The target is a glutaredoxin from Natranaeroarchaeum: MSDPSITVYRLQACPFCERVIRTLDDLDLDYRSRFVEPMHSDRNVVKRVSGKRSVPALVDERTGVTMSESANIVEYLEGMYGGDT

The starting binder is an antibody Fv, numbered sequentially along each chain: VH: QVQLVQSGAEVKKPGSSVKVSCKVSGGSFSYYIYNWVRQAPGQGLEWMGRIIPISGTANYAQKFQGRVTITADESTSTAYMELSSLRSEDTAVYYCARQDDDYTLDIWGQGTMVTVSS VL: DIQMTQSPSSLSASVGDRVTITCQASQDIDDDLNWYQHKPGKAPNLLISDASKLKTGVPSRFSGSGSGTHFTFTISSLQPEDIATYYCQHNDFDYPITFGQGTKLEIK

This is the structural model for those sequences.
Amino acid sequence: MSDPSITVYRLQACPFCERVIRTLDDLDLDYRSRFVEPMHSDRNVVKRVSGKRSVPALVDERTGVTMSESANIVEYLEGMYGGDT
Amino acid sequence: QVQLVQSGAEVKKPGSSVKVSCKVSGGSFSYYIYNWVRQAPGQGLEWMGRIIPISGTANYAQKFQGRVTITADESTSTAYMELSSLRSEDTAVYYCARQDDDYTLDIWGQGTMVTVSS
Amino acid sequence: DIQMTQSPSSLSASVGDRVTITCQASQDIDDDLNWYQHKPGKAPNLLISDASKLKTGVPSRFSGSGSGTHFTFTISSLQPEDIATYYCQHNDFDYPITFGQGTKLEIK
């Protein structure tokens, strides 16, 4: 499996991004990271994808979901991919 | 309910230092950013700097560079701001505020009055 | 650093008046601008995020608009309890946050 269906737009050392990455790891999910520009005004790719320059942003190609805000993303991942845990 | 509870008021002499604490209760500490904002009498809100506890990284407003140190202690869920070489102009109410990833400061401490007088 | 310039610095208006405060950023900040109300003796209170998103529980007479470098905050019908100083604020993870200098609002 070389092409994960989940992509996370993120910035290095971002605590909100780390929250999402930790959840993906805990759920044993494959994902691709796409690192954004440090300067907020330069983050045109994530703006085009999610409608906002904020990170983290998640794209799940399997479900068609695109979303922002780490708390929402964690809830989504646990609801969609969380088992009976 | 998340609350930010700050240490009590301080009276200081010029040239000394002050360290204000900001304890987080009722929620997670580590995955947020903690900011320090002050307001001198008759003045506006002034951002001083921030701490990112999970990395230990702090950033400071240029005006305070060299005089301010912002730290976090994850074991006590407490952020700290220390301002040195105090002047009368540093008399202000000092606030800590939590930042979530919606880029707002939505939860604030009650404020700590620091008075610098001869 | 991004500079935030508010106008006016102070304002007197009557109960029921429409009040408008503006904020200008020194560079394009998209819609990443917040509005706070600050009353004496209290911590600042977030009213509006992302230029126009009203925080839950904030009265609907408050509104915001704009993007890029020009932003507007409006109170559609001023109430006595709206006496405060109002601040715009830009916040970015990797950019120092800045507040406007504030607009002191008084009732005449």

All structures and effects described here come from a computational model and have not been measured.

What does light D94N + Y95T do to the binder's affinity for the target? Nothing meaningful, by prediction, so the starting design remains the baseline. Light N94 still rests on target P38 but lacks the aspartate's salt bridge to R43, and the small light T95 loses the tyrosine's contact with target M39. Neither lost contact seems essential here.

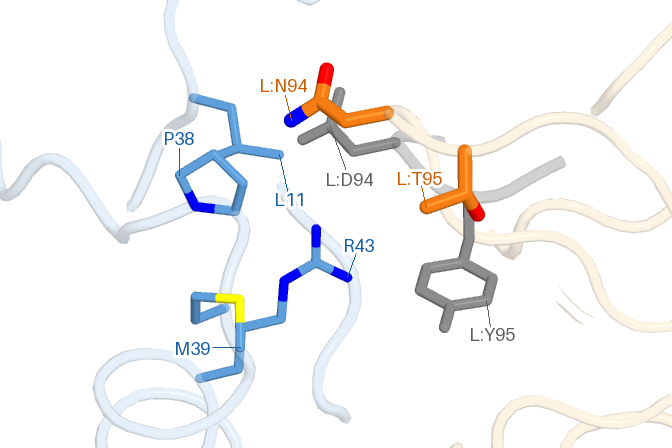
Light D94N + Y95T near target P38, M39 and R43, with old side chains gray, new ones orange and target residues blue. These views use one predicted model apiece and draw its polar contacts as dashes; the text follows the consensus of the predictions, so the two can differ.

Would heavy Y31G + D101M tighten or loosen the grip on the target? Loosen it sharply, the model predicts, and the mutant is dropped. In the baseline, heavy Y31 lies against target E18 and R19 and hydrogen-bonds to R22, while heavy D101 hydrogen-bonds to both the side chain and backbone of target S70. The mutant has no reliable pose, and either mutation could be responsible.

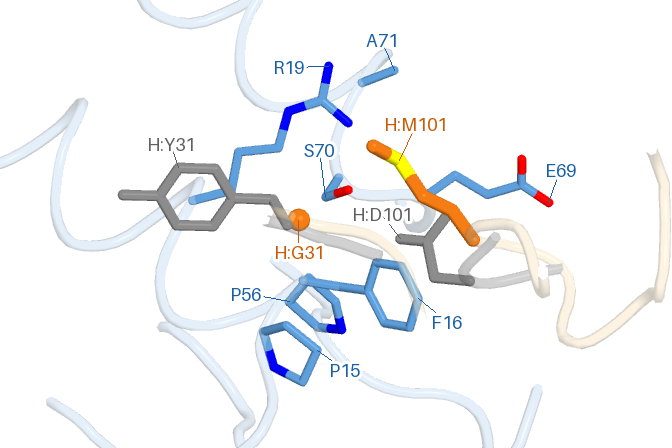
Heavy Y31G + D101M laid onto the baseline's pose, near target F16, R19, E69 and S70.

How would you rate heavy Y103E as a modification to binding? Beneficial, by prediction, and this mutant becomes the baseline. The tyrosine leaned on target S54, whereas the glutamate just brushes H40 and R43. Light D30 gains contact with target S41, but its salt bridge to K47 goes, as does light D94's to R43. An acid may suit the neighborhood of that arginine, though such faint contacts hardly explain the gain.

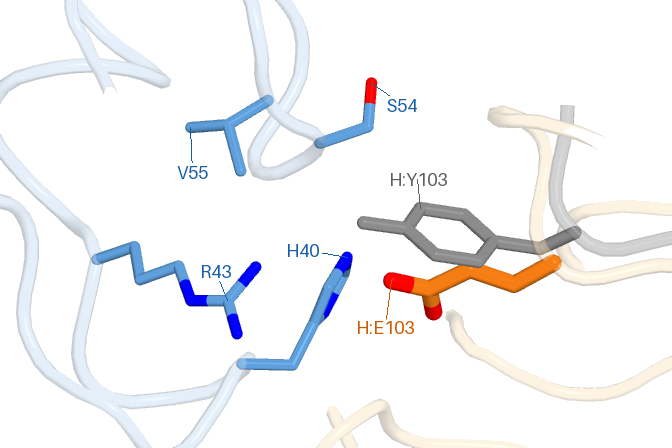
Heavy Y103E near target H40, R43 and S54.

Could heavy I33N + I52Q cost the binder some of its grip? Yes, a great deal in the model, so the baseline stands. Both isoleucines cover target P15, and heavy I33 also meets F16. With amides in their place, no dependable pose emerges. Polar groups are probably poor partners for these nonpolar rings, although the two mutations cannot be judged separately.

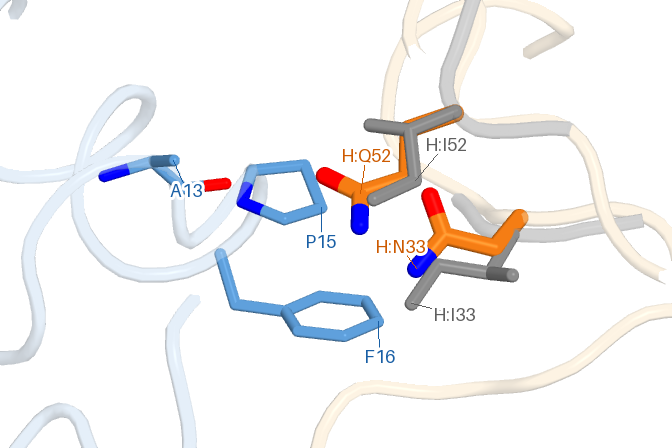
Heavy I33N + I52Q laid onto the baseline's pose, near target P15 and F16.

What does light I29F do to affinity? It is predicted to lower it, and is not kept. The isoleucine grazed target S41, while the phenylalanine makes no lasting target contact. Light D30 also leaves S41, yet light D30, D32 and D50 gain polar links to target K47, H40 and K52, respectively. The contacts give no clear explanation, but the larger ring may disturb its own loop.

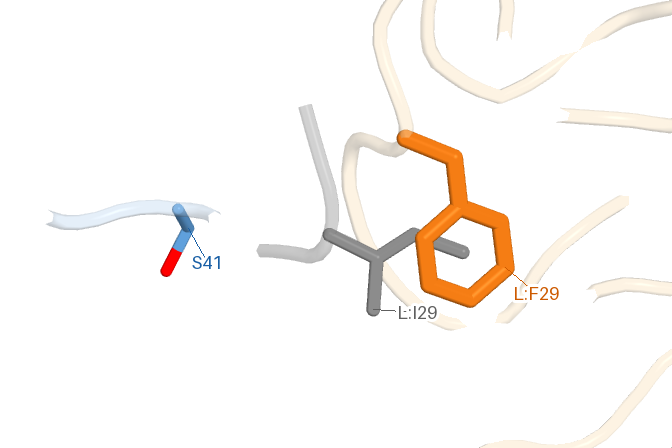
Light I29F near target S41.

Would heavy I54L + light D32N tighten or loosen the grip? Tighten it greatly, according to the model, making this the new baseline. Heavy L54 sits on target P15 and E18 just as the isoleucine did, and light N32 keeps the aspartate's contact with target H40. Unchanged partners leave the gain unexplained. A better-fitting leucine, one less charge to bury, or both could account for it.

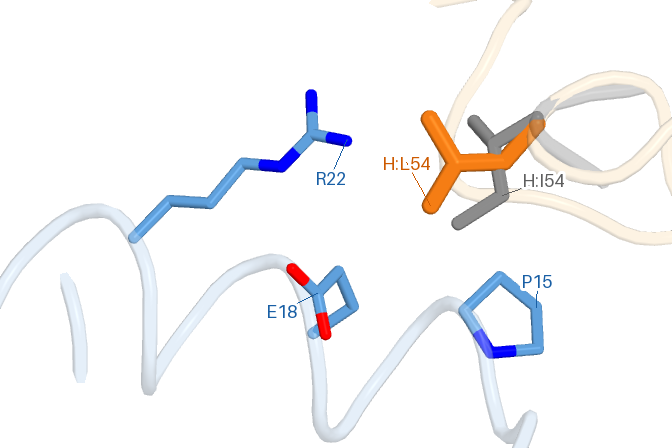
Heavy I54L near target P15, E18 and R22.

How does heavy D101I rate as a change to binding? Very harmful, by prediction, and it is discarded. The aspartate nestles against target F16 and E69 and hydrogen-bonds to the side chain and backbone of S70. Isoleucine cannot make those bonds, and the model finds no convincing pose. Together with the earlier methionine mutant, this suggests that the position needs a hydrogen-bond acceptor.

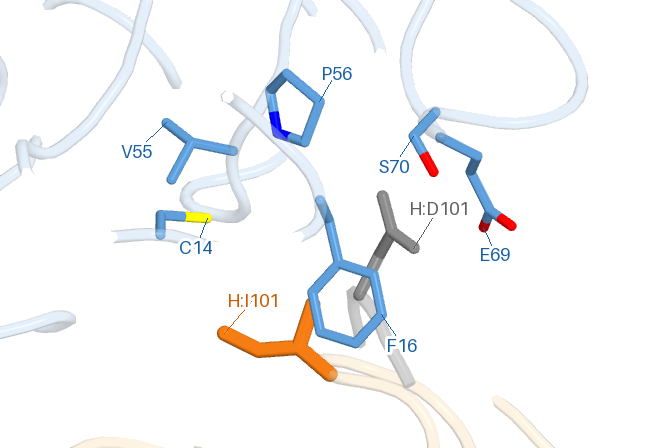
Heavy D101I near target F16, E69 and S70.

Could heavy Y31I weaken the binder's hold? Yes, the predicted loss is severe, and the tyrosine stays. Its ring lies against target R19 and R22, whereas the mutant cannot be placed with confidence. A flat aromatic face pairs well with arginine, and a branched aliphatic side chain is probably a poor substitute.

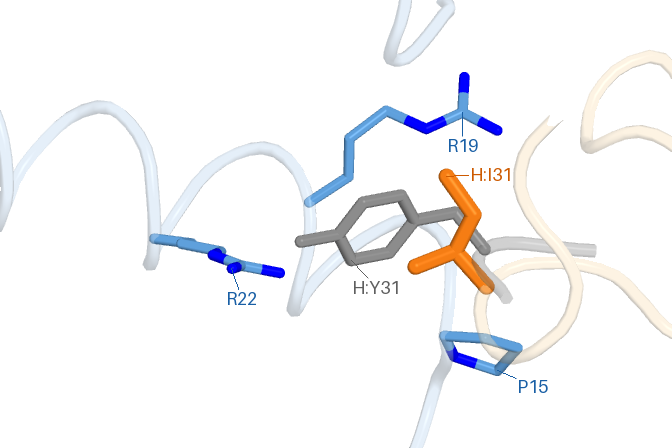
Heavy Y31I near target P15, R19 and R22.

What does heavy Y31F do to affinity? Predicted affinity holds steady, and the baseline is unchanged. Phenylalanine meets target R19 and R22 as tyrosine does. Since only the hydroxyl is missing, the ring appears to be the part that matters.

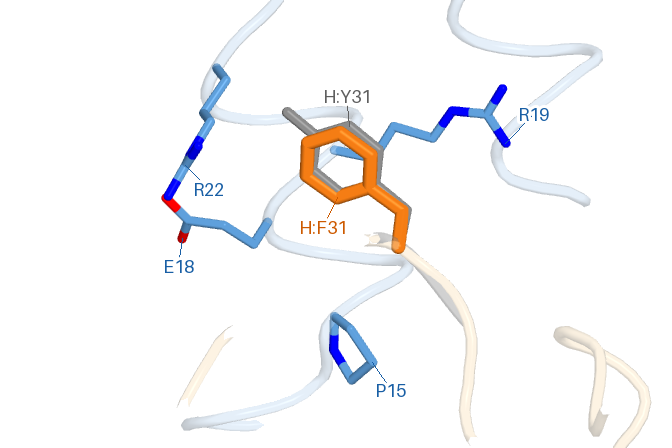
Heavy Y31F near target R19 and R22.

Would heavy Q99E + E103Y tighten or loosen the grip? Loosen it considerably, in the model, so neither is kept. Heavy 99 only skims target F16 in either form. At heavy 103, the glutamate's salt bridge to target R43, present in this baseline, gives way to tyrosine contacts with S54 and H40, including a hydrogen bond to the latter. Light D30 and N32 lose packing contacts, while new salt bridges form elsewhere. The result fits a preference for glutamate at heavy 103, though heavy Q99E may contribute.

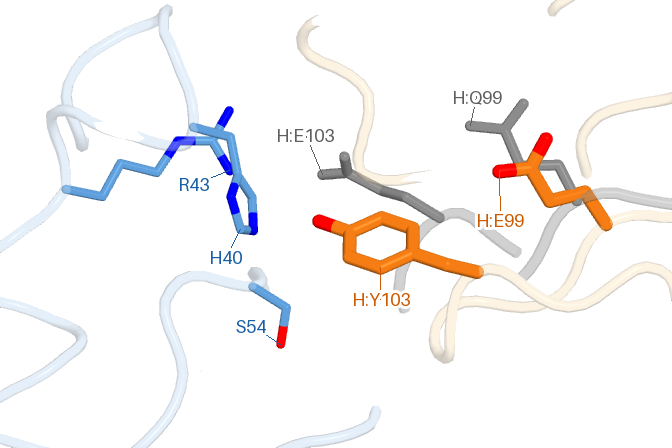
Heavy Q99E + E103Y near target H40, R43 and S54.

How would you rate light D30T + D92S? Beneficial to predicted binding, and both mutations join the baseline. Light T30 stays against target S41 and R53, while the salt bridge to R53 passes to neighboring light D31. Light S92 gives up packing on target M39 and H40 but preserves the hydrogen bond to the H40 backbone. Small polar residues may be enough in this acid-rich part of the light chain, but neither mutation can be credited alone.

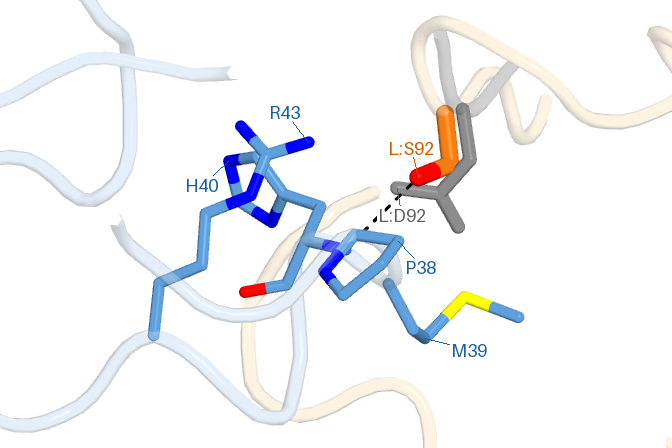
Light D92S near target M39 and H40.

Could heavy I52V cost the binder some grip? No, the modelled grip stays about as before, and the baseline keeps its isoleucine. Valine is one carbon smaller but still reaches target P15, so a modest trim seems tolerable when the side chain remains nonpolar.

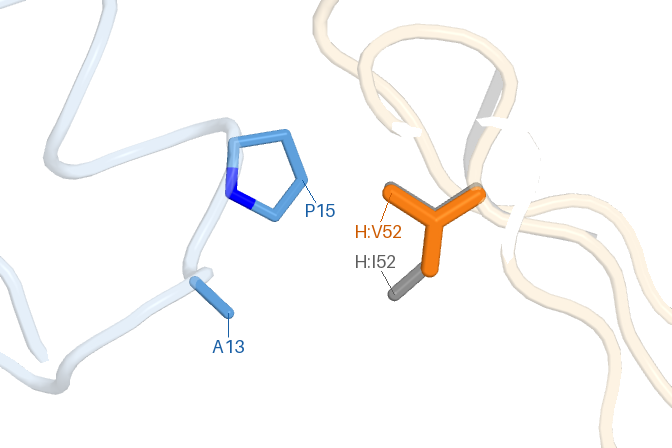
Heavy I52V near target A13 and P15.

What does light T30L do to affinity? It lowers the predicted affinity steeply and is set aside. Leucine touches target S41 and R53 as threonine did, and light F93 gains contact with target H40. However, light D31 loses its salt bridges to target K47 and R53, and heavy E103 loses its bridge to R43. The bulkier, nonpolar side chain may unsettle these charge pairs.

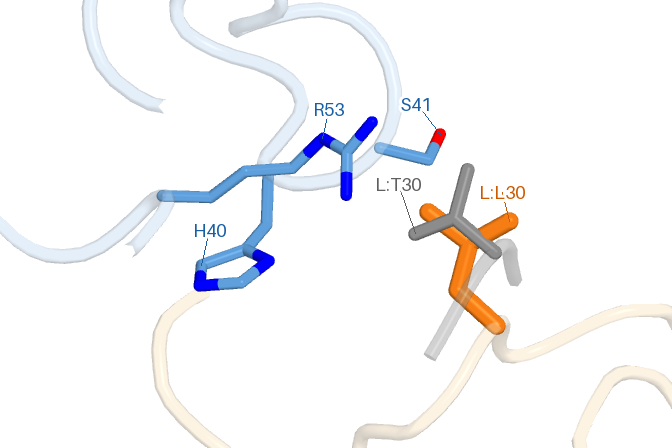
Light T30L near target H40, S41 and R53.

Would heavy Y32M + E103H tighten or loosen the grip? The model expects a much looser grip, so the baseline stays. Heavy M32 still meets target F16 but cannot make the tyrosine's hydrogen bond to R19. Heavy H103 touches target F16 instead of H40 and forfeits the R43 salt bridge. The hydrogen bond from light S92 to target H40 also goes, though light N32 gains one. Each mutation removes a polar link, so both may contribute.

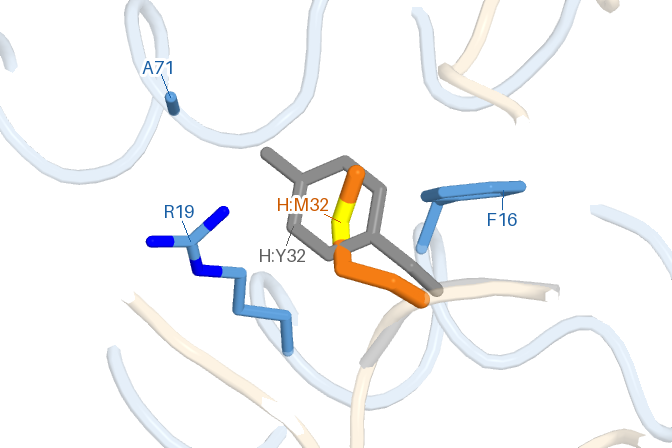
Heavy Y32M near target F16 and R19.

How does heavy E103K + light T30D rate as a change to binding? Very harmful, by prediction, and it is not carried forward. Heavy K103 abandons target H40 and R43 and only grazes S54, while light D30 forms salt bridges to target K47 and R53. The binder shifts, pulling heavy Y32 off target F16 and R19 and heavy D102 off K52, and new charge pairs do not compensate. Repulsion between the lysine and target R43 is a plausible cause, especially as earlier baselines accommodated light D30.

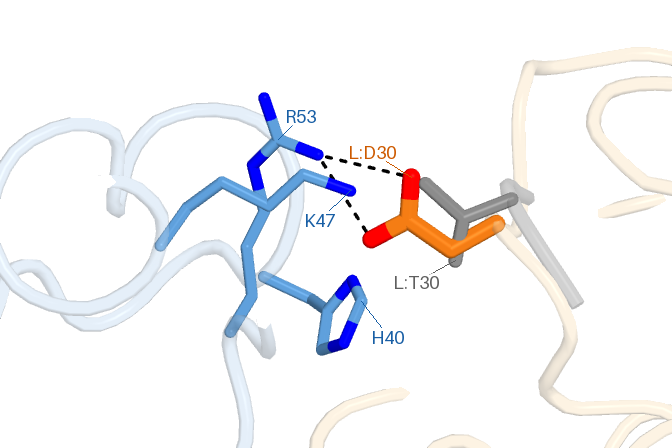
Light T30D near target H40, K47 and R53, with the old binder laid onto the new pose.

Could heavy L54F + light F93G loosen the binder's hold? Yes, the predicted hold weakens, and the mutant is dropped. Heavy F54 keeps the leucine's contacts with target P15 and E18, but light G93 has no side chain to cover target L11, C14 and P15. Heavy Y31 also loses contact with target R22, and light S92 loses its hydrogen bond to H40. Uncovering the nonpolar patch is a likely cost, although the larger heavy F54 may share the blame.

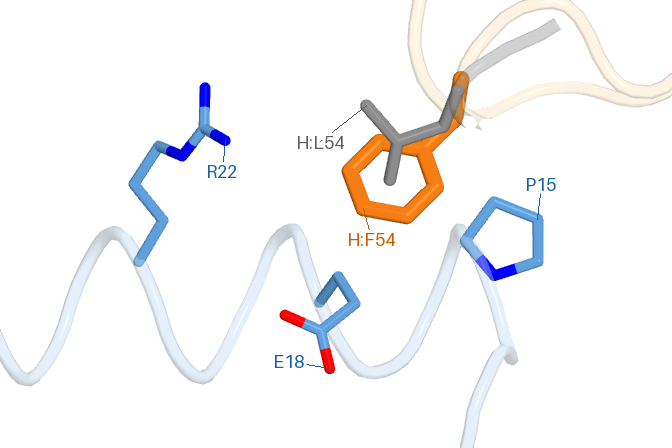
Heavy L54F near target P15, E18 and R22.

What does heavy Y31A do to affinity? Predicted affinity falls drastically, so tyrosine remains. A methyl group cannot replace the ring's packing on target R19 and R22 or the hydrogen bond to R22, and no trustworthy pose results. Among the residues tried here, only the aromatic ones sustain the modelled complex.

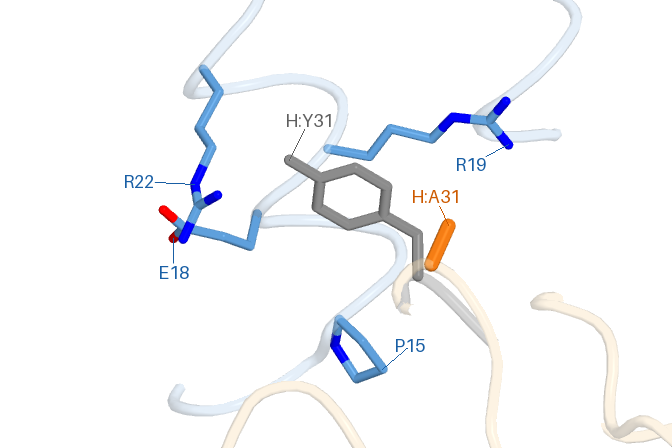
Heavy Y31A laid onto the baseline's pose, near target R19 and R22.

Would heavy Y32F + D102R tighten or loosen the grip? Loosen it, the model says, and neither is adopted. Heavy F32 stays on target F16 but lacks the hydroxyl that bonded to R19. Heavy R102 touches target E69, removing a close approach of two acids, but sacrifices the aspartate's salt bridge to K52 and hydrogen bond to S54. Heavy D101 also loses packing on target S70, and light D31 its bridge to K47. The lost polar links probably outweigh the relief of repulsion.

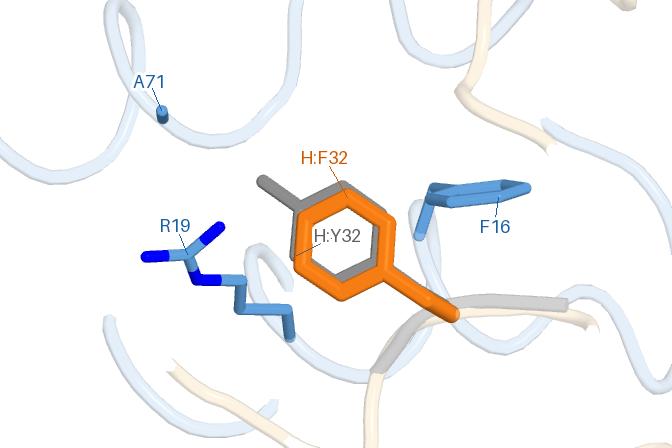
Heavy Y32F near target F16 and R19.

The best design overall carries heavy I54L + Y103E and light D30T + D32N + D92S, and is predicted to bind far better than the starting design: VH: QVQLVQSGAEVKKPGSSVKVSCKVSGGSFSYYIYNWVRQAPGQGLEWMGRIIPLSGTANYAQKFQGRVTITADESTSTAYMELSSLRSEDTAVYYCARQDDDETLDIWGQGTMVTVSS VL: DIQMTQSPSSLSASVGDRVTITCQASQDITDNLNWYQHKPGKAPNLLISDASKLKTGVPSRFSGSGSGTHFTFTISSLQPEDIATYYCQHNSFDYPITFGQGTKLEIK

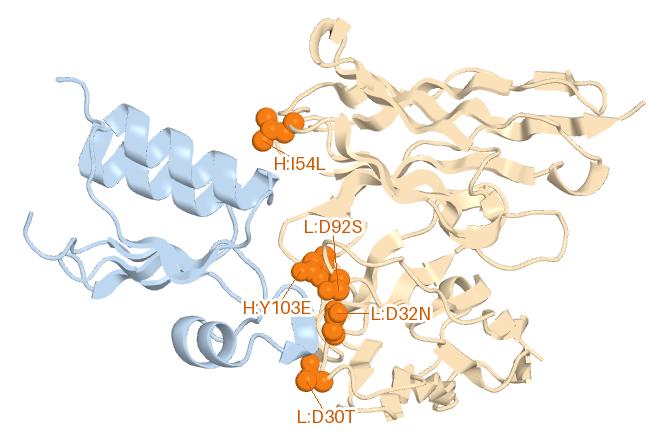
The final complex, with the target pale blue, the binder pale orange and side chains that differ from the start shown as orange spheres.

What, then, does this target want from a binder? The predictions favor nonpolar cover around target P15 and F16, supplied by heavy I33, isoleucine or valine at heavy 52, heavy L54 and light F93. They favor an aromatic ring at heavy 31 against target R19 and R22, and the hydrogen-bonding aspartate at heavy 101 against target S70. Tyrosine at heavy 32 also looks worth keeping for its bond to target R19, though it was only changed alongside other residues.

On the target's basic surface, the model prefers well-placed acids: heavy E103 at R43, heavy D102 at K52, and light D31 at K47 and R53. More acid is not always better, since the small, neutral light T30, N32 and S92 all replaced aspartates in improved mutants around target H40 and S41.

The predictions argue against losing the ring at heavy 31, making heavy 101 hydrophobic, or adding nonpolar bulk at light 29 or 30. With less certainty, because the mutations came in pairs, they also discourage polar residues over target P15, glycine at light 93, and positive charges at heavy 102 or 103.